# Side-chain swaps in a minibinder against a HIRAN domain-containing protein

The starting design was a 63-residue minibinder that laid two helices and their connecting loop across the strands of a HIRAN domain-containing protein from Pseudomonadota.

Target sequence: MTDVSDRDEKPGRAAIVAGTGHKNENGASRARLIQRHCRKDMEIQLRREPSNPYDSNAISVWMPVPRFLFWGTKHVQIGYIKSRRAKSLAPVMDKGVKVEAFVHSFWAPDDLLIPRVSLSLYY

Starting design: DKEEVEKEIKIIESFVNFIINDIKDLKKEGYSDEDIEEHVKHHKEDLARLLRRLLKAIEELEE

Backbone model:
């Protein structure tokens, strides 16, 4: 029985989500999706995009939403990990390390403003 | 118009409350100084943009 474990890791690493004001390929507004569905502590899916022509460190951010007409959820993109964190996180993901991401905070008062979303990352 | 100015003021108030709580939570939860500083910088940029929107709404008041 060791007593040092009570202080093991607690703080996650923070990541800012960029591009939350853009539309997805199907025309859906990321801001509206975030306004309607985003919640603190919601689990977020991260997807590596090593072939992204604008940033080889790109990591897209996907939020679960209810499926239309069916039970369960689907994931919709709400943005990208901002480049500072993406630079350090992309190599970690490329090594196969599992990264857990959760909504830490968000501000999305209406769908006409660019939302602010921050994630807690655990790896 | 006056309603638009009031709307912009409420948006700014909402955002100020958000950033205060966000930074307090990051500090309380033990996030690194680097992560906190990145969030502060990001919030400052957004606040400046919202303030410019308010100033534009004030300039568009007739008379």
């Amino acid at each position: 029985m060791t007593d040092v474990s009570d202080r093991d890791e607690k703080p996650g690493r923070a990541a800012i989500v960029a591009g939350t004001g853009h539309k997805n390929e199907n025309g859906a507004s990321r801001a509206r999706l975030i306004q309607r569905h985003c919640r603190k502590d919601m689990e977020i899916q991260l997807r590596r995009e090593p072939s992204n022509p604008y940033d080889s460190n790109a990591i897209s951010v996907w939020m679960p939403v209810p499926r239309f007409l069916f039970w369960g959820t689907k994931h919709v993109q709400i943005g990208y990990i901002k480049s500072r964190r993406a630079k350090s996180l992309a190599p970690v993901m490329d090594k196969g390390v599992k990264v857990e991401a959760f909504v830490h905070s968000f501000w999305a008062p209406d769908d006409l403003l660019i939302p602010r979303v921050s994630l807690s990352l655990y790896y | 118009d006056k309603e638009e100015v009031e709307k912009e003021i409420k948006i700014i108030e909402s955002f100020v409350n958000f950033i205060i709580n966000d930074i307090k939570d990051l500090k309380k939860e033990g996030y690194s100084d680097e992560d906190i500083e990145e969030h502060v910088k990001h919030h400052k940029e957004d606040l400046a943009r919202l303030l410019r929107r308010l100033l534009k709404a004030i300039e568009e008041l007739e008379e």

On helix 1, binder I11, F15 and F18 gathered around target W107, while D22 and E29 hydrogen-bonded to target S105 and H104. Binder Y31, in the loop, lay against target G12 to A14. Helix 2 set H39 and H42 against target I16, and its acidic E34, D35, E38 and D46 faced the target's arginines.

Every structure here, and every gain, loss or tie, was computed rather than measured. Each variant was built from and compared with the template, meaning the best design up to that point. Swaps always refer to binder residues.

## F15->W/D35->T

Against the target, the F15->W/D35->T variant was predicted to perform far worse than the template. It could not be placed reliably. F15 had rested on target W107, and D35 had formed salt bridges with target R84 and R85. Tryptophan adds bulk and threonine removes the charge, so either could have been responsible.

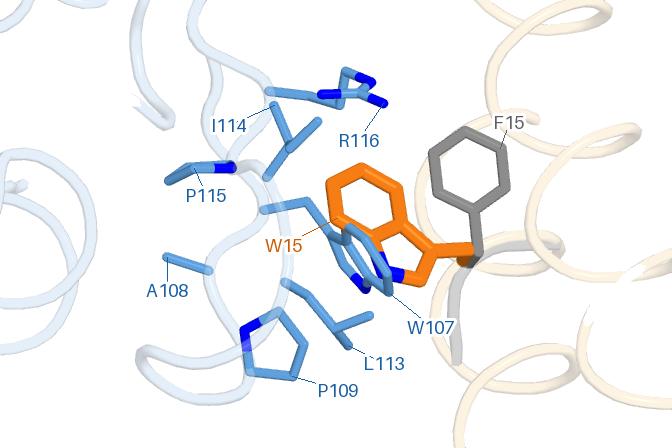
F15->W near target W107 and R116, overlaid on the template's pose, with the old side chain gray, the new one orange and target residues blue. In every panel, a dashed line is a polar contact in that particular model; the text counts only contacts that most of the models share.

## E38->S/R49->G

E38->S/R49->G was evaluated for its predicted effect on binding, and the call was unfavorable. On helix 2, serine gave up the salt bridge to target R84 and only grazed target I16. Glycine removed a positive charge near target R116, but any relief was apparently outweighed, perhaps partly because glycine tends to destabilize helices.

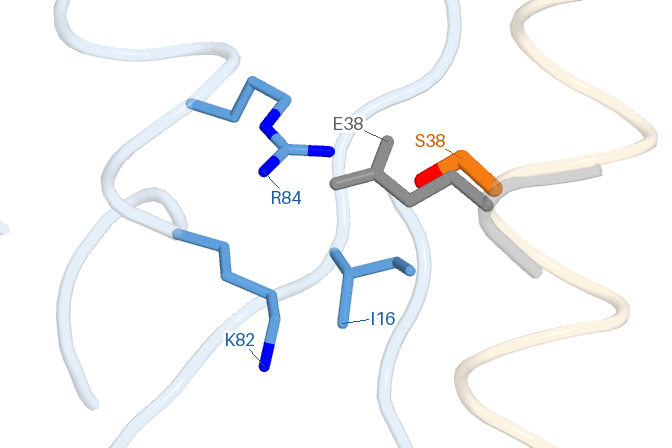
E38->S with target I16, K82 and R84.

## D22->T/D35->E

The D22->T/D35->E substitution sharply reduced predicted affinity. No dependable pose emerged. D22 had hydrogen-bonded to target S105, and D35 to the backbone of target A14. Glutamate keeps the charge but reaches one carbon farther, which may have spoiled a close fit.

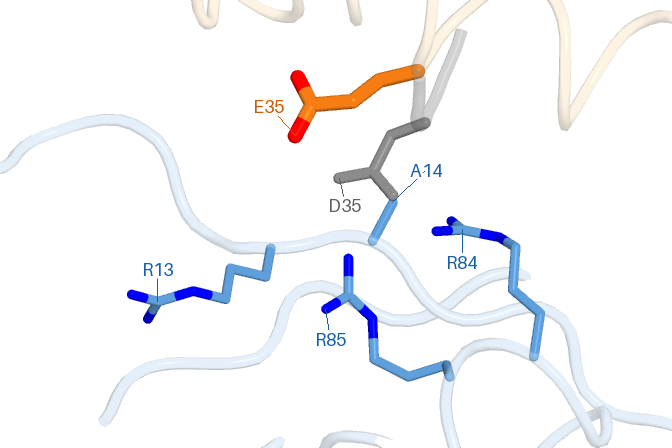
D35->E overlaid on the template's pose, with target A14, R84 and R85.

## K7->R/D46->L

K7->R/D46->L was a gain for predicted binding. Position 7, on helix 1, made no lasting target contact with either side chain. On helix 2, leucine traded the salt bridge to target R116 for packing against both R116 and W107, and binder H42 gained a backbone hydrogen bond with R116. Covering the tryptophan with a nonpolar group was the likelier benefit, though neither swap was tested alone. This variant became the template.

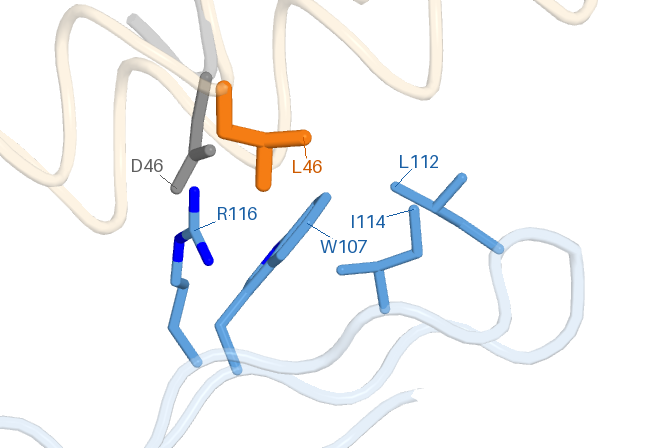
D46->L with target W107, I114 and R116.

## D22->T/H42->E

The D22->T/H42->E variant performed on par with the template in the predictions. Threonine lost the hydrogen bond to target S105. Glutamate gave up some contact with target R116 but kept the backbone hydrogen bond, stayed against target I16 and formed a salt bridge with target K82. The effects may have been small or may have cancelled, and the template was retained.

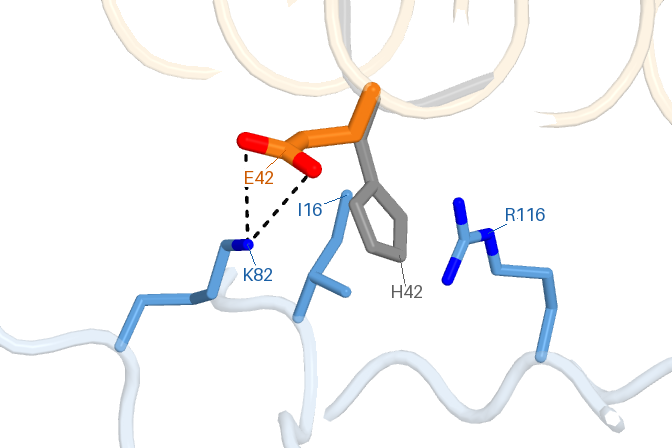
H42->E with target I16, K82 and R116.

## G30->H/L46->I

For G30->H/L46->I, the computed call was strongly unfavorable. Loop position 30 only brushed target P11 before and after. Isoleucine loosened the packing that leucine had made with target W107 and R116, and binder H42 lost its backbone hydrogen bond. Branching nearer the backbone may have fitted poorly, although losing glycine could also have strained the loop.

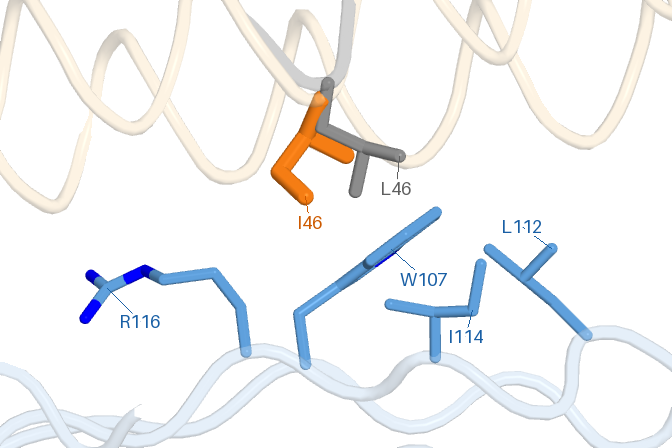
L46->I with target W107, I114 and R116.

## D35->E/H39->F

The D35->E/H39->F substitution greatly lowered predicted affinity. Glutamate kept its links to target A14's backbone and R85 but lost the salt bridge that D35 made with target R13 in this template. Phenylalanine still lay against target A14 and I16 but could not replace the histidine's hydrogen bond to target S118. Both losses plausibly mattered.

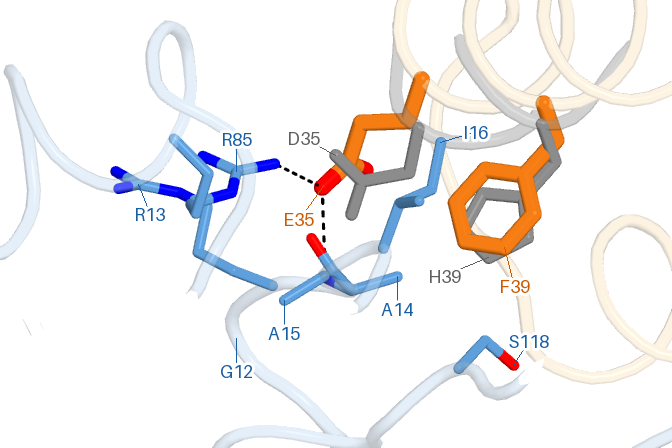
D35->E and H39->F with target R13, A14, I16, R85 and S118.

## F15->Q/E34->V

F15->Q/E34->V amounted to a large loss for modelled binding. The binder's placement became uncertain. Glutamine removed an aromatic ring that had lain against target W107 and R116, while valine removed the charge paired with target R13. Their separate costs could not be told apart.

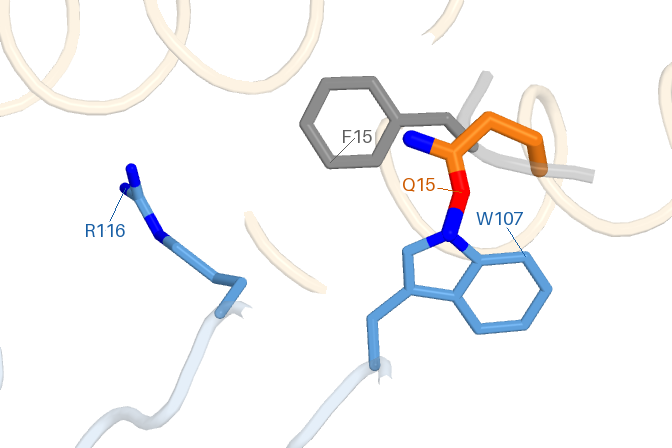
F15->Q with target W107 and R116.

## I11->N/F18->Y

The I11->N/F18->Y variant was predicted to perform better than the template. Asparagine left target W107, hydrogen-bonded to target D111 and touched L112 in the same loop. Tyrosine preserved the ring's contacts with target S105, F106, W107 and R116 and added a hydrogen bond to S105. Binder D22 and H43 also gained hydrogen bonds, to target H104 and R116 respectively.

Adding polar partners while keeping the aromatic packing probably helped, but the credit belonged to the pair. This variant became the template, carrying K7->R/D46->L with it.

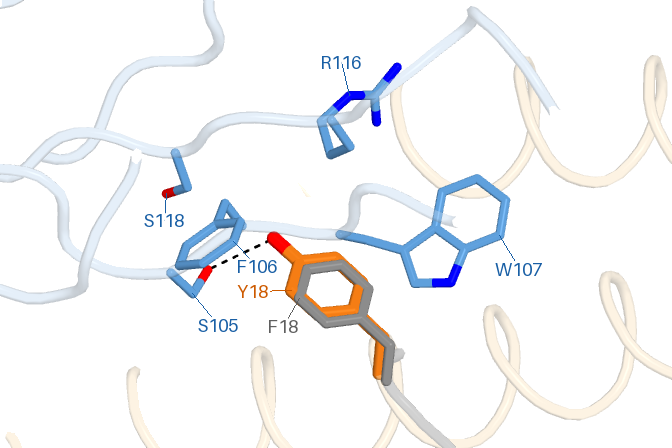
F18->Y with target S105, F106, W107 and R116.

## D35->G/L50->I

The predicted effect of D35->G/L50->I was strongly unfavorable. Glycine lost the salt bridges to target R13 and R85 and the hydrogen bond to target A14. Farther along helix 2, isoleucine no longer reached target W107, and binder E34 also parted from R13. The helix appeared to have lost its hold in two places.

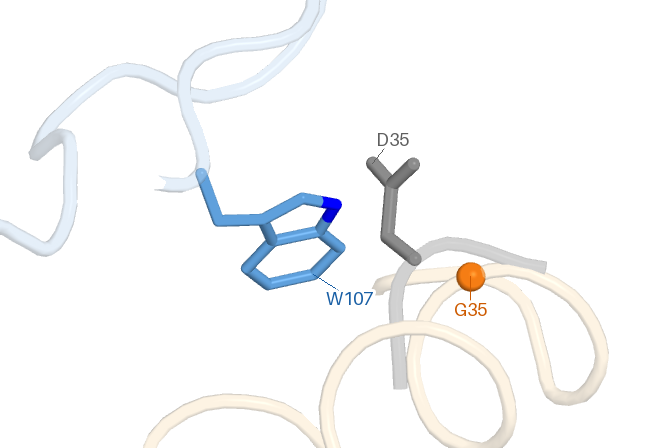
D35->G with the old binder overlaid on the new pose and target W107 drawn.

## Y18->E/E38->L

The Y18->E/E38->L substitution cut predicted affinity severely. The modelling settled on no trustworthy arrangement. Glutamate was unlikely to reproduce tyrosine's broad contact with target S105 to W107, and leucine could not maintain the salt bridge that E38 now made with target R85.

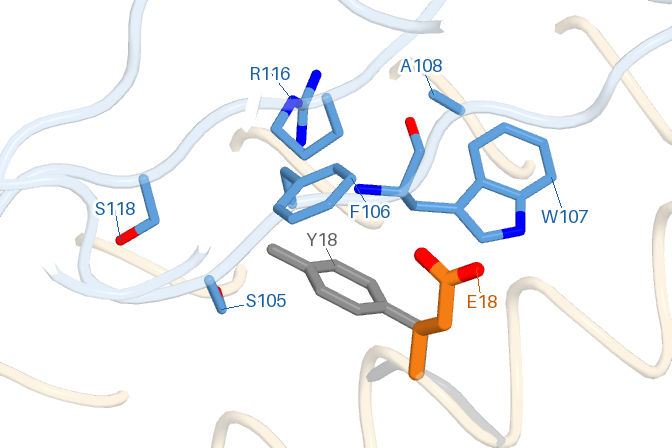
Y18->E overlaid on the template's pose, with target S105, F106, W107 and R116.

## D22->V/Y31->F

D22->V/Y31->F counted as a loss for predicted binding. Valine gave up hydrogen bonds to target H104 and S105. Phenylalanine stayed against target G12 to A14 but, lacking a hydroxyl, lost the bond to target S120. Nonpolar groups seemed poor partners for these polar side chains.

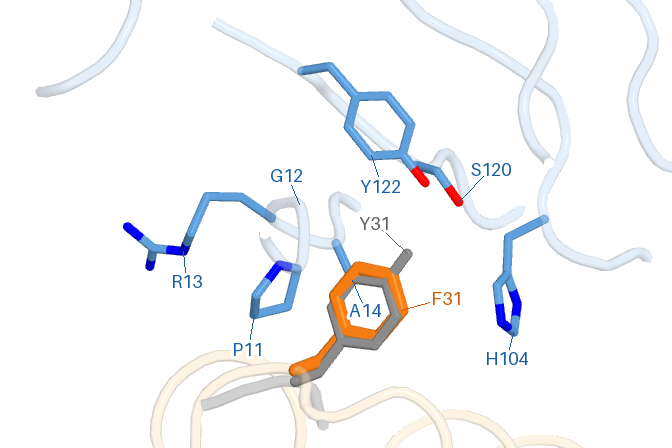
Y31->F with target G12, R13, A14, H104 and S120.

## D22->T/H39->F

Against the target, D22->T/H39->F was expected to perform worse than the template. Threonine lost the hydrogen bonds to target H104 and S105, and phenylalanine merely skimmed target I16 and S118. Binder E34 and D35 also lost their salt bridges to target R13. Since D22->T had appeared in a neutral variant, suspicion fell more on H39->F, though the template had changed since then.

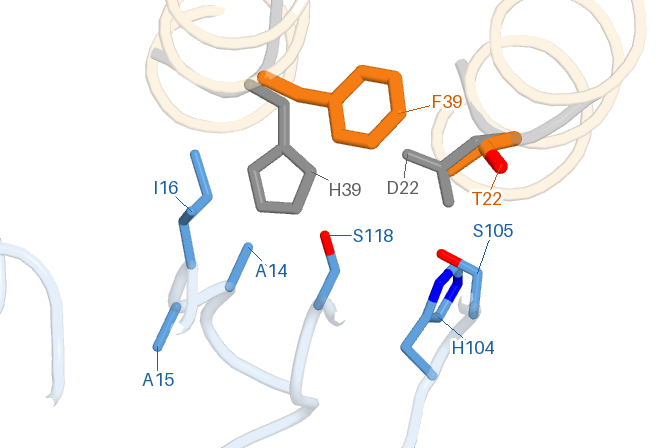
H39->F and D22->T with target I16, H104, S105 and S118.

## F15->N/D35->E

On predicted binding, the call for F15->N/D35->E was heavily unfavorable. No reliable complex was obtained. Asparagine offered little surface for target W107 and R116, and glutamate again lengthened the side chain facing target R13, A14 and R85. All three variants containing D35->E had fared far worse, although each carried a second swap.

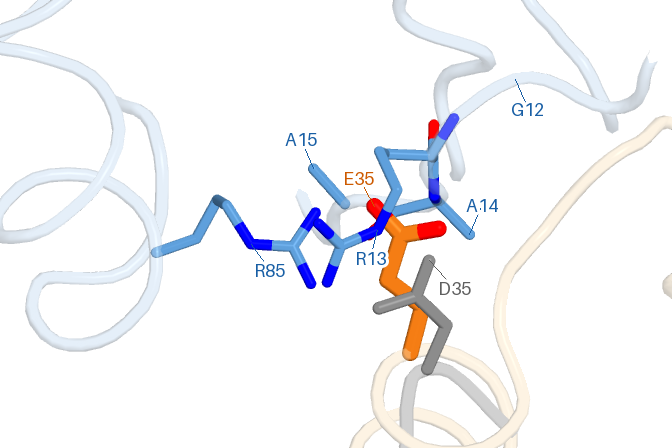
D35->E overlaid on the template's pose, with target R13, A14 and R85.

## I20->V/H42->S

The I20->V/H42->S substitution was neutral for predicted affinity. Position 20, on helix 1, stayed clear of the target. Serine kept the contact with target I16 and the backbone hydrogen bond with target R116, and it hydrogen-bonded to target K82, which also paired with binder E45. The histidine ring appeared dispensable, but the template stayed unchanged.

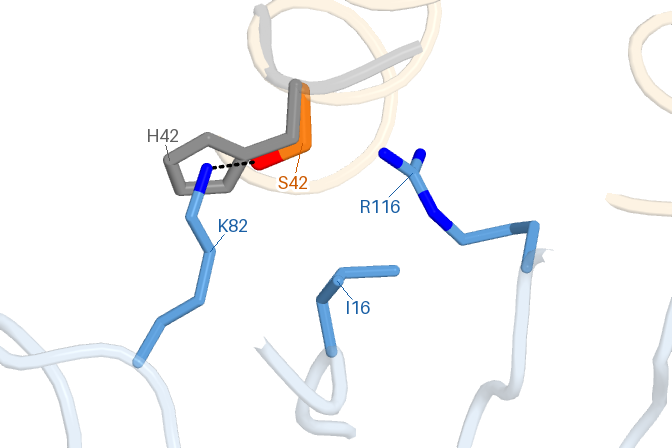
H42->S with target I16, K82 and R116.

## H42->D/H43->S

H42->D/H43->S made little difference to predicted binding. Aspartate stayed against target I16 and replaced the backbone hydrogen bond with salt bridges to target K82 and R116. Serine 43 still hydrogen-bonded to R116, but that arginine lost its packing with binder positions 15, 43 and 46. Charge pairing may have offset the lost packing, and the template was kept.

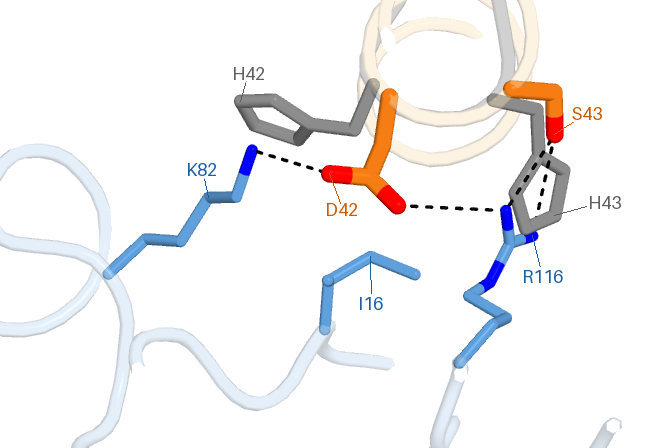
H42->D and H43->S with target I16, K82 and R116.

## F15->M/L50->I

The F15->M/L50->I variant performed far worse than the template in the modelling. Methionine still met target W107 but no longer R116, and binder H42 lost its backbone hydrogen bond. Isoleucine this time touched target W107, L112 and I114. The contacts did not explain so large a drop, though a flexible chain may have been a poor substitute for a flat ring.

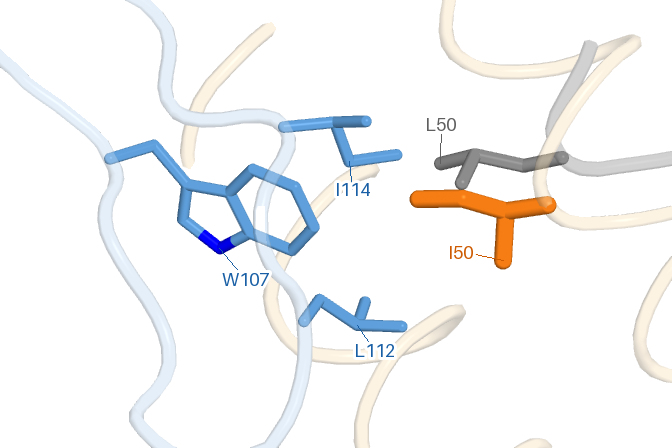
L50->I with target W107, L112 and I114.

## Y18->V/Y31->S

Y18->V/Y31->S drew a strongly unfavorable prediction for binding. Its position on the target could not be established. Both tyrosines had combined broad packing with a hydrogen bond, Y18 to target S105 and Y31 to target S120. Valine and serine were probably too short to cover the same surfaces.

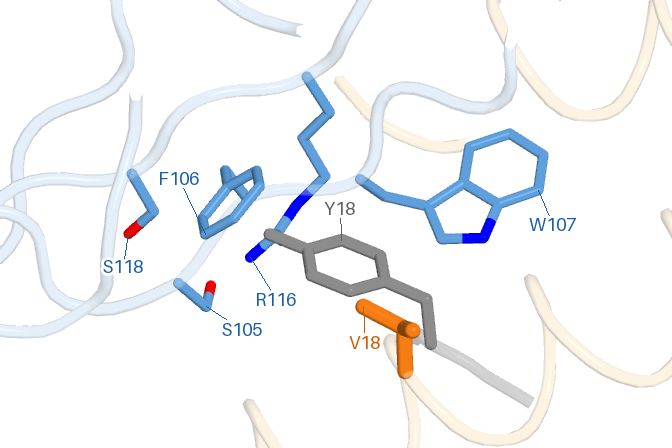
Y18->V with target S105, F106, W107 and R116.

## Y18->S/E34->S

The Y18->S/E34->S substitution markedly weakened predicted affinity. It too yielded no credible pose. Serine at 18 kept a hydroxyl but lacked the ring that had met target F106, W107 and R116. Serine at 34 removed the charge that had paired with target R13 and R84, so either swap may have contributed.

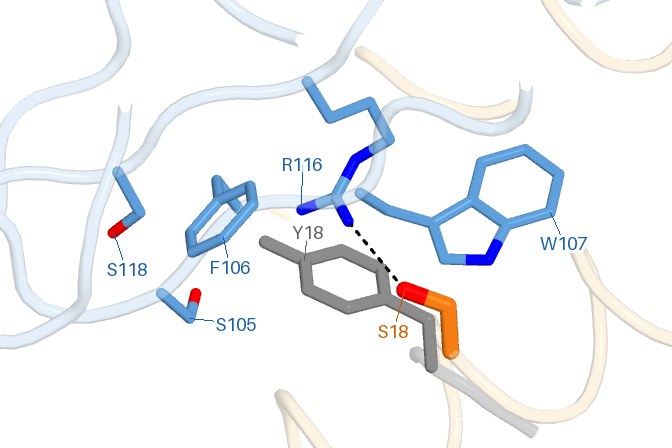
Y18->S with target S105, F106, W107 and R116.

## The final design

The best design carried K7->R/I11->N/F18->Y/D46->L. It was predicted to bind far better than the starting design, and its interface was modelled with confidence.

Final design: DKEEVEREIKNIESFVNYIINDIKDLKKEGYSDEDIEEHVKHHKELLARLLRRLLKAIEELEE

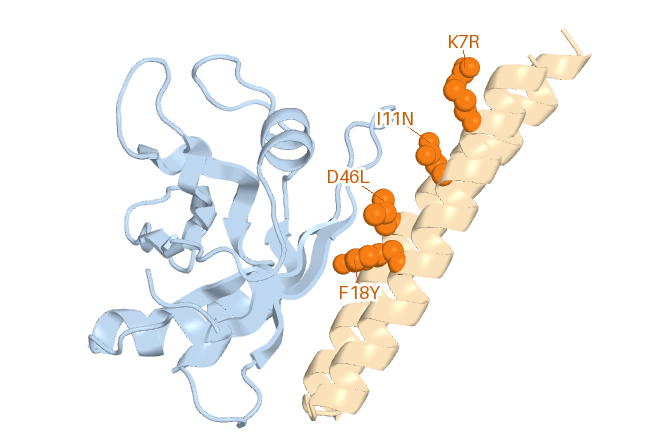
The final complex, with the target pale blue, the binder pale orange and side chains that differ from the start as orange spheres.

## What this target wants from a binder

Because swaps came in pairs, preferences at single positions remained inferences. Around target W107 and R116, the predictions favored aromatic and nonpolar cover: phenylalanine at binder position 15, tyrosine at 18, and leucines at 46 and 50. Every variant that replaced F15, removed the ring at 18 or turned either leucine into isoleucine fared far worse.

At the target's basic patch of R13, R84 and R85, the predictions favored acids at binder positions 34, 35 and 38. Position 35 appeared to need aspartate specifically, since even glutamate occurred only in much poorer variants.

Elsewhere they favored hydrogen-bonding side chains: binder N11 for target D111, Y31 for target S120, H39 for target S118 and, less clearly, D22 for target H104 and S105. Binder position 42 was the most forgiving contact, with glutamate, serine and aspartate all appearing in neutral variants. The changes to avoid, by these predictions, were stripping acids from the basic patch, removing hydrogen-bonding groups at 31 and 39, and assuming that a chemically similar side chain would fit the same space.